# Antibody Fv against an acyl-CoA thioesterase, mutation by mutation

The target is an acyl-CoA thioesterase from Actinomycetes; the sequence shown may be one domain of it.

Target sequence: MLHHARFATLLDRGIDAYWRSKGYAVSASADVGDGLNVVRALTLTYHHPVTEVGEIFLWLWVRHLGTTSVQYGFRFVDGDGTTVFAEGTRTNVRIDPATMRPAPWSDAARADARELLGAEGSEAPELIRR

Starting binder, an antibody Fv with heavy chain (HC) and light chain (LC), each numbered sequentially from 1: VH: QVQLVESGGGLVKPGGSLRLSCAASGFTIINDEMSWVRQAPGKGLEWVGRIESKLDIYTTDYAAPVKGRFTFSRDDSKNTLYLQMSSLKTEDTALYYCTTEPQLYSRGSQARAYWGQGTLVTVSS VL: DIQMTQSPSSLSASVGDRVTITCRASQSIKKYLNWYQQKPGKAPKFLIYANKPADGGVPSRFRGSGSGTDFTLTISSLQPEDFATYYCQQDYSTRLTFGQGTKVEIK

Structure prediction before any mutation:
């Protein structure tokens, strides 16, 4: 049985993969997209257990995009999308590492995030665990 | 039935101060980035600045001609925006609109940007 | 800030004509250019979001196109109610900027 905390780790992998696919450097300690980011909020609703067998897919989109923040929506599903294992939202805030205060995304990174804006149901979910 | 209604415009002398309000009805502004846009008589549209939603901690940004003289605020519980103007100049004479910035809704199938009717600010001696 | 340059400043056309208005950005804004219609004494009306009609209430004769720095608004068959000033506006940057406007007059 997949522990519910592992969904947060799988979400990190999915978000990192998106930004890496756009050509951004992504490090464990600093950058998701355009510089240092912190998780401000995470909500997770657990619907169905996941065993150690079977593939898990991630459906990732952007619900809201501000000057310094992004709110992702996400859903973890099986391969045909009929079973929703978990879903929720995550808010990241870009931080200026010198001041530790919120700082704007670059325009280019904002545009790359806008590709996911309002995209719930418009792209196939991504395989996140085999 | 969506409405943005600006108020507080009037005649003021250079160097003076004025506070504008923008009351929203038919929708709630809590998740919207809001802008002020002005239009001098017979001229085009000029962005004045924005105030972010609560999700971005109400961060503000201003156009260069007004930075340091104008201050935005909002009261989401009253569904209202405010623009405090100080050190007013004759070139600030304009019709002032409040707007939502362009946003997707209906799961991305539609887009909206609401505008008020504007309130006139005249700065003259 | 990103400068937006519209042309022409004004034009005259007859009902039924195809009208094209252009907008040029001082740097690439990808597809993130919007169009507004403003009639005298009225607030601007949101018309086009990133080359697509904002909603189903926008008449199908209005079409936006372009990417990068060069954009057009096309009215395929001008109607009497289309007499207005049109503004382009980029929202690629959070510091929004507008073109200076194009006044469309009906002959």
């Amino acid at each position: 049985m997949l522990h519910h905390a592992r969904f947060a780790t799988l979400l990190d992998r999915g978000i990192d993969a998106y930004w890496r696919s756009k050509g951004y450097a992504v490090s464990a300690s600093a950058d998701v997209g355009d510089g240092l980011n912190v998780v401000r909020a995470l909500t997770l609703t657990y619907h169905h257990p996941v065993t150690e067998v079977g593939e898990i897919f991630l459906w990732l989109w952007v619900r809201h995009l501000g000057t310094t923040s992004v709110q992702y929506g996400f859903r973890f599903v099986d391969g045909d999308g009929t079973t929703v294992f978990a879903e929720g939202t995550r808010t990241n805030v870009r931080i200026d590492p010198a001041t530790m205060r919120p700082a704007p995304w670059s325009d280019a990174a904002r545009a790359d995030a806008r590709e996911l804006l309002g995209a719930e149901g418009s792209e196939a979910p991504e395989l996140i665990r085999r | 039935q969506v409405q943005l209604v600006e108020s507080g415009g009037g005649l003021v002398k250079p160097g003076g101060s004025l506070r504008l309000s923008c009351a929203a009805s038919g929708f709630t502004i809590i998740n919207d980035e809001m802008s002020w846009v002005r239009q001098a008589p017979g001229k085009g549209l000029e962005w004045v600045g924005r105030i972010e939603s609560k999700l971005d901690i109400y961060t503000t940004d201003y156009a260069a001609p007004v930075k340091g003289r104008f201050t935005f605020s909002r009261d989401d519980s009253k569904n209202t925006l405010y623009l405090q103007m100080s050190s007013l100049k004759t070139e600030d004479t304009a019709l002032y609109y409040c707007t939502t910035e362009p946003q997707l809704y209906s799961r991305g199938s539609q887009a909206r940007a609401y505008w008020g009717q504007g309130t006139l600010v005249t700065v003259s001696s | 800030d990103i400068q937006m340059t519209q042309s022409p400043s004004s034009l005259s056309a007859s009902v039924g004509d195809r009208v094209t208005i252009t907008c040029r950005a001082s740097q690439s804004i990808k597809k993130y250019l919007n169009w507004y219609q403003q009639k005298p004494g009225k607030a601007p009306k949101f018309l086009i979001y990133a080359n697509k009609p904002a909603d189903g209430g926008v008449p199908s004769r209005f079409r936006g196109s372009g990417s990068g720095t060069d954009f057009t608004l096309t009215i395929s068959s001008l109607q009497p109610e289309d007499f207005a000033t049109y503004y382009c506006q980029q929202d690629y940057s959070t510091r929004l900027t507008f073109g200076q406007g194009t006044k469309v007059e009906i002959k």

All structures here are computed models, and whether a change helps or hurts binding is likewise a computed prediction that no experiment has checked.

1. HC R107->G is the first variant assessed against the target, and its predicted binding is on par with that of the starting design, which is the running best here. R107 sits in CDR-H3, where its positive side chain forms a salt bridge with target E120. Glycine has no side chain to replace that, and G107 only grazes target G118. Losing a salt bridge without a predicted penalty suggests that this one contributes little, perhaps because it lies at an exposed edge. The running best keeps R107.

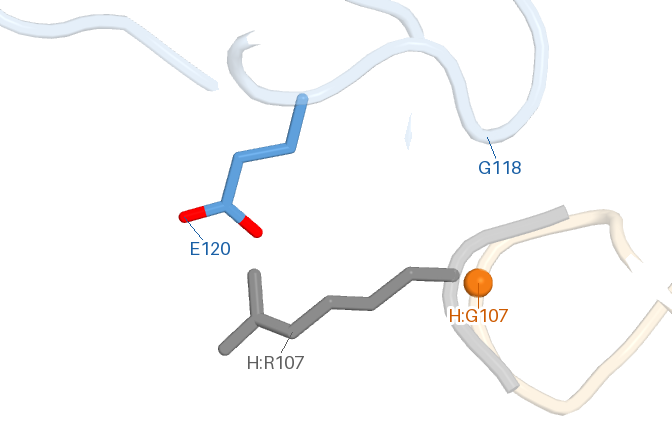
Close-up of HC R107->G, with the old side chain in gray, the new one in orange and target residues G118 and E120 in blue. These views use one predicted model apiece and draw its polar contacts as dashes; the description keeps to bonds found in a majority of the models.

2. HC D56->Y + LC Y49->K + LC S93->D in the binder, when compared with the running best, is predicted to produce far looser binding. D56, in CDR-H2, is a busy residue: its side chain hydrogen-bonds to target T68 and S69 and to the backbone of T67, T68 and S69, and it also rests against G66, T67 and T68. LC Y49, a framework residue, hydrogen-bonds to target R114, while LC S93 in CDR-L3 only brushes D107. The model finds no trustworthy placement for the new side chains, so there are no new contacts to read. One plausible cost is swapping a small acid for a bulky aromatic ring at HC 56, but three mutations arrive together and none can be singled out. The running best is unchanged.

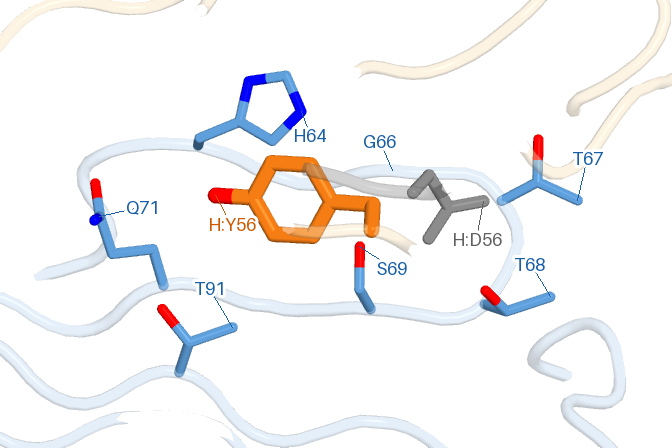
Close-up of HC D56->Y, with target residues H64, G66, T67, T68, S69, Q71 and T91.

3. Assuming the binder acquires HC L104->K + LC Y92->W, the complex with the target is predicted to be far less stable. L104 is a greasy CDR-H3 residue sitting against target L117, and LC Y92, in CDR-L3, lies over D107 and A111. The model is unsure where either replacement goes. Putting a charged lysine where leucine meets leucine is a likely problem, though the larger tryptophan could be at fault too, and this variant can't separate them. Neither mutation is carried forward.

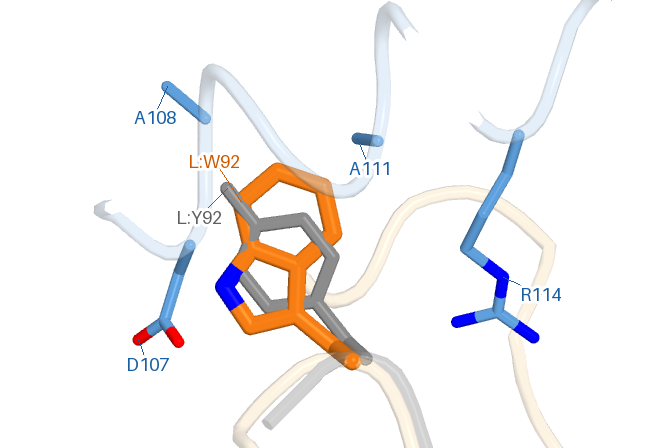
Close-up of LC Y92->W, with target residues D107, A108, A111 and R114.

4. Predicted interface for HC L55->Y against the target: likely far worse than that of the running best. L55 is in CDR-H2. Its backbone hydrogen-bonds to target R40, and its side chain nestles against H64. No reliable pose emerges for Y55, so the contacts don't show what fails. This is a single mutation, however, so the predicted loss belongs to it alone; tyrosine's extra bulk is a reasonable suspect. L55 stays.

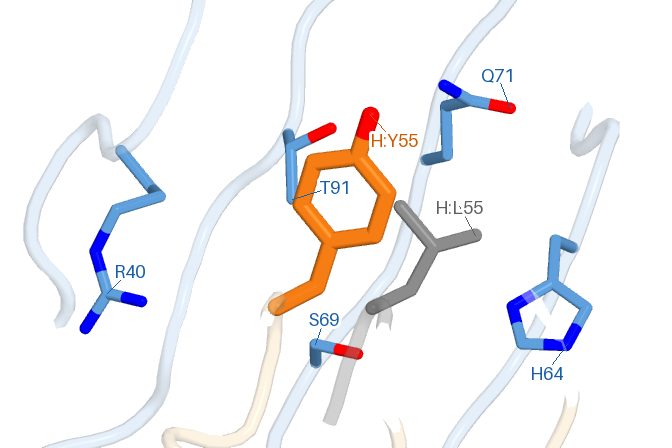
Close-up of HC L55->Y, with target residues R40, H64, S69, Q71 and T91.

5. Variant HC N31->Y + HC D56->T + LC Y49->L is predicted to behave as a badly compromised binder. N31, in CDR-H1, has only a glancing contact with target H64. The other two positions matter more on paper: D56 supplies the hydrogen bonds to the T67-S69 stretch, and LC Y49 supplies one to R114. Leucine can't make a side-chain hydrogen bond, and threonine, though polar, lacks aspartate's charge. Either could contribute, but the new pose is too uncertain to say, and the three mutations aren't separated. The running best stays put.

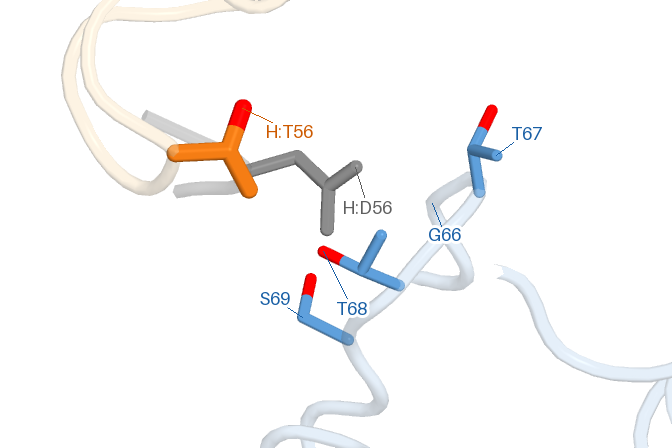
Close-up of HC D56->T, the variant laid onto the earlier design's pose, with target residues G66, T67, T68 and S69.

6. HC D56->Y, now on its own, in the binder: likely a far poorer binder than the running best. This helps with variant 2, because the tyrosine alone is enough for a large predicted loss, although that doesn't clear the two LC mutations that came with it there. D56 is the acid that hydrogen-bonds along target T67, T68 and S69, and the model can't place Y56 with any confidence. The likely reason is that a large aromatic side chain can't stand in for a compact acid here. D56 remains in the running best.

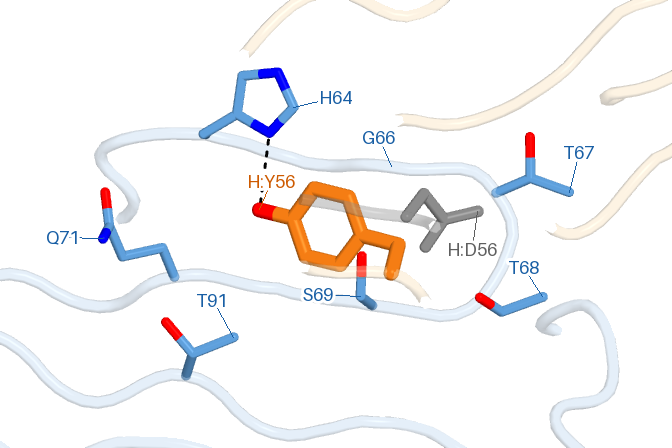
Close-up of HC D56->Y, with target residues H64, G66, T67, T68, S69, Q71 and T91.

7. The variant assessed here is HC E52->L + LC Y92->I, and its predicted binding to the target is far weaker than that of the running best. E52, in CDR-H2, hydrogen-bonds to both the side chain and the backbone of target T67. LC Y92 covers D107 and A111. Leucine can't hydrogen-bond through its side chain, and isoleucine gives up the aromatic ring, so both are credible losses. With no dependable pose and two mutations at once, the blame can't be divided. Neither is kept.

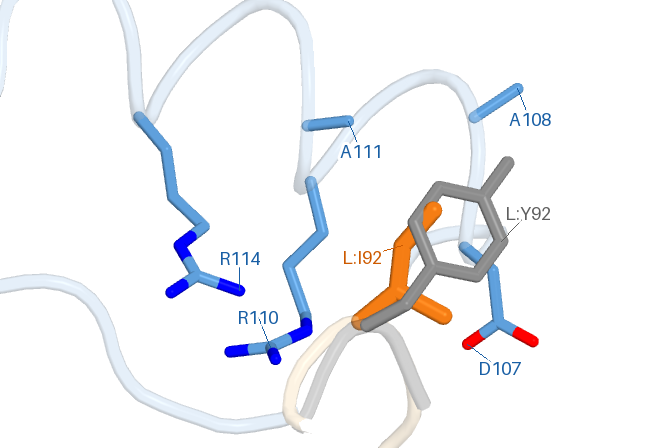
Close-up of LC Y92->I, the variant laid onto the earlier design's pose, with target residues D107, A108, R110, A111 and R114.

8. HC E52->Q + HC R107->L + LC K30->S in the binder, when compared with the running best, is predicted to produce much looser binding. E52 holds target T67, R107 bridges to E120, and LC K30, in CDR-L1, lies against A111. Glutamine is close to glutamate in size and still polar, but it has no charge. Variant 1 suggests that losing the arginine at HC 107 is tolerable, although leucine is not glycine. The replacements have no confident placement, so the contacts leave the cause open. The running best carries on as before.

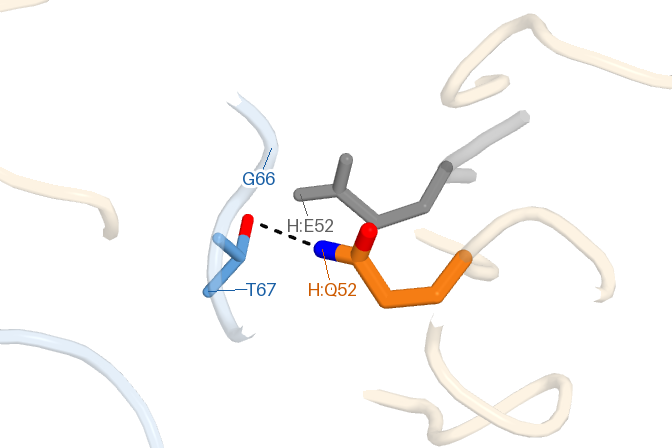
Close-up of HC E52->Q, with target residues G66 and T67.

9. Assuming the binder acquires HC N31->T + HC E52->Y + LC Y49->S, the complex with the target is predicted to be less stable, a plain loss rather than a drastic one. E52 again gives up its acid next to target T67, and LC Y49 gives up the ring and hydroxyl that reach R114. Serine is polar but much shorter than tyrosine, which may leave it out of reach. N31 had little contact to lose. The pose is unclear and the effects stay tangled together, so the running best doesn't change.

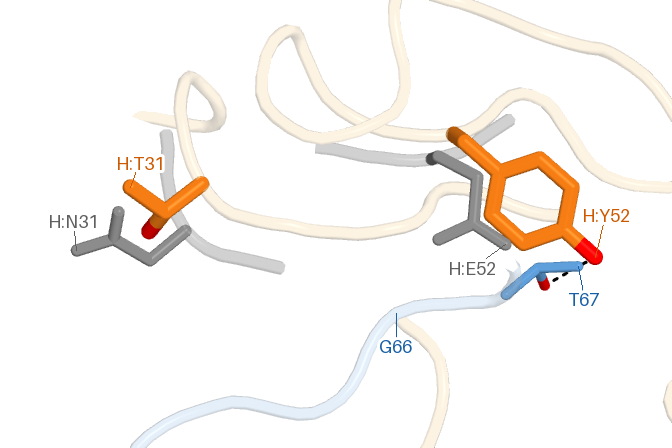
Close-up of HC E52->Y and HC N31->T, with target residues G66 and T67.

10. Predicted interface for LC K30->R against the target: likely better than that of the running best. In CDR-L1, K30 simply rests against target A111. R30 keeps that contact and adds a salt bridge with D112. Both side chains are positive, so the gain probably comes from arginine's larger charged group engaging the nearby acid. This is a single mutation, so the predicted improvement is its own. The variant becomes the running best, and R30 is carried forward.

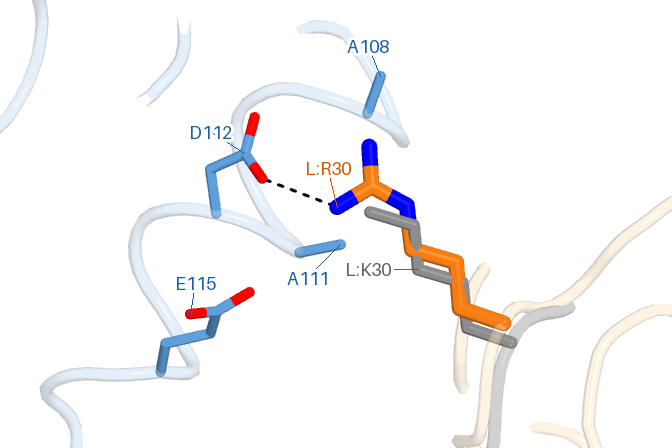
Close-up of LC K30->R, with target residues A108, A111, D112 and E115.

11. Variant HC Y105->K is predicted to behave as a binder equivalent to the running best. Y105, in CDR-H3, has no steady contact with the target, and neither does K105. The only listed difference is elsewhere, where HC D56 no longer sits against target T67. A side chain that isn't touching anything has little to lose, which fits the flat result. The running best keeps Y105.

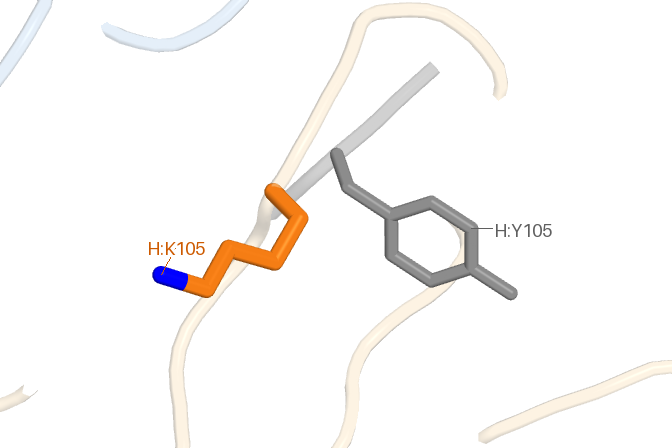
Close-up of HC Y105->K; no target residue is close enough to be drawn.

12. HC E33->D + HC S53->V + HC Y105->K in the binder: likely a better binder than the running best. D33, in CDR-H1, keeps the hydrogen bond to target H64 that E33 makes. In CDR-H2, S53 only skims H64, while V53 settles against it. K105 now comes near R63 and H64, though only loosely. Nearby, HC E52 gains contact with G66 and L55 with Q71, while D56 gives up some of its contacts with G66, T67 and S69. Valine's nonpolar surface against H64 may well help. Variant 11 shows that K105 alone doesn't produce the gain, but E33->D and S53->V aren't separated. All three mutations go into the new running best.

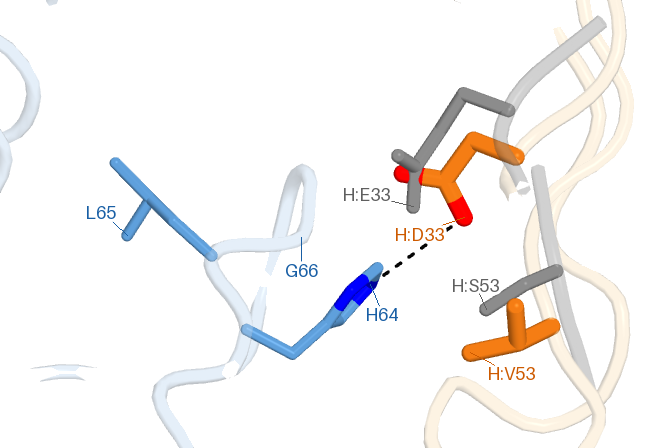
Close-up of HC E33->D and HC S53->V, with target residues H64, L65 and G66.

13. The variant assessed here is HC L104->V + HC A113->Q, and its predicted binding to the target is stronger than that of the running best. Both positions are in CDR-H3. L104 now sits against target G118; V104 keeps that contact and adds a backbone-to-backbone hydrogen bond with A119. Position 113 has no steady target contact before or after. The smaller valine may let the loop come closer, but Q113 could act indirectly, so the credit stays shared. Both mutations join the running best.

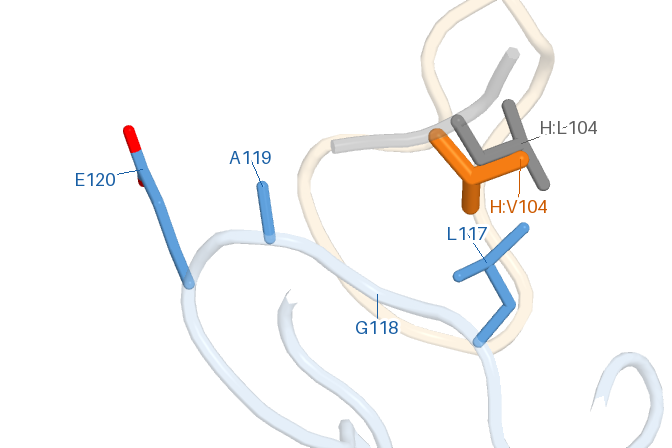
Close-up of HC L104->V, with target residues L117, G118, A119 and E120.

14. HC K54->N in the binder, when compared with the running best, is predicted to produce looser binding. K54, in CDR-H2, has no steady contact with the target, and N54 merely grazes R40. The larger change is that the whole pose shifts. HC D33 loses its hydrogen bond to H64, V53 loses its contact with the same histidine, and the L55 backbone loses its hydrogen bond to R40. A few contacts appear elsewhere, including I57 against P102, but they don't seem to compensate. Why this residue moves the pose isn't clear from the contacts. K54 stays.

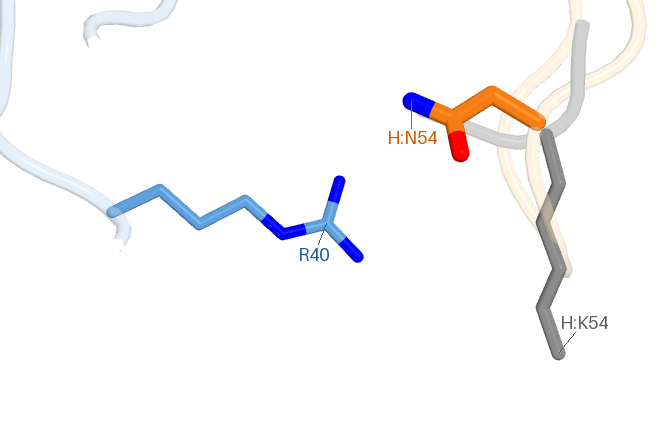
Close-up of HC K54->N, the old binder laid onto the new pose, with target residue R40.

15. Assuming the binder acquires HC Q103->K + HC R107->G, the complex with the target is predicted to be about as stable as before. Q103, in CDR-H3, rests against target A119, and K103 loses that contact. R107 in this design lies along L116, L117 and S122 instead of bridging to E120; G107 trades that for a backbone-to-backbone hydrogen bond with G118. That new bond may offset some of the lost surface. The running best is unchanged.

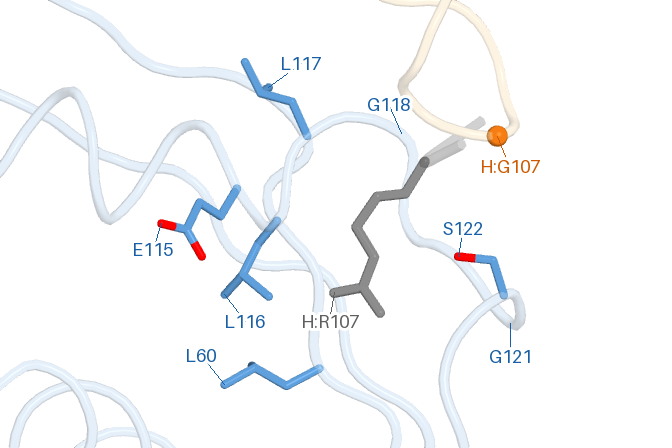
Close-up of HC R107->G, with target residues L60, E115, L116, L117, G118, G121 and S122.

16. Predicted interface for HC L55->R + LC D91->Y against the target: likely worse than that of the running best. R55 keeps the backbone hydrogen bond to R40 and the contact with Q71, but trades H64 for T91. LC D91, in CDR-L3, has a salt bridge with target R114; Y91 keeps only the backbone hydrogen bond and some contact with that arginine. LC Y49 also loses its hydrogen bond to R114. Removing an acid that faces an arginine is a likely cost, but the two mutations come as a pair. Neither is kept.

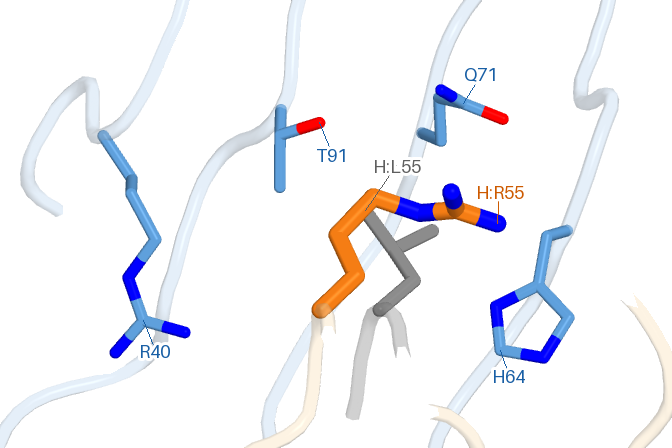
Close-up of HC L55->R, with target residues R40, H64, Q71 and T91.

The best design overall is the variant from paragraph 13, predicted to bind far better than the starting design. It carries HC E33->D, S53->V, L104->V, Y105->K and A113->Q, plus LC K30->R.

Final binder: VH: QVQLVESGGGLVKPGGSLRLSCAASGFTIINDDMSWVRQAPGKGLEWVGRIEVKLDIYTTDYAAPVKGRFTFSRDDSKNTLYLQMSSLKTEDTALYYCTTEPQVKSRGSQARQYWGQGTLVTVSS VL: DIQMTQSPSSLSASVGDRVTITCRASQSIRKYLNWYQQKPGKAPKFLIYANKPADGGVPSRFRGSGSGTDFTLTISSLQPEDFATYYCQQDYSTRLTFGQGTKVEIK

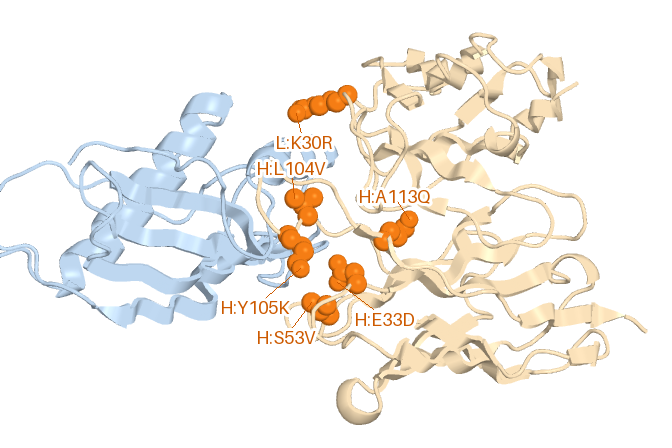
The whole final complex, target in pale blue and binder in pale orange, with the side chains that differ from the start as orange spheres.

So what does this target want from a binder, going by what the predictions favor?

On the heavy chain, CDR-H2 carries much of the interface. Keep a compact acid at 56 for the T67-S69 stretch: tyrosine alone is predicted to be very costly, and threonine appears only in a failing combination. Keep glutamate at 52 for T67; leucine, glutamine and tyrosine all sit in losing variants, though never alone. Keep leucine at 55, since tyrosine alone is predicted to do badly and arginine loses as part of a pair. Leave K54 in place too, even though its role is unexplained. Around H64, an acid at 33 and a nonpolar side chain at 53 look favorable together.

In CDR-H3, a modest nonpolar residue suits 104, while lysine there appears in a losing pair. Position 107 tolerates glycine, so its arginine looks dispensable.

On the light chain, 30 wants arginine, positive and able to reach D112. An acid at 91 and tyrosine at 49 both suit R114, and tyrosine at 92 suits the D107 and A111 surface. The evidence for those last three comes only from combined mutations, so treat it as suggestive. Above all, avoid bulk at HC 55 and 56, and be wary of removing the acids that face T67 and R114.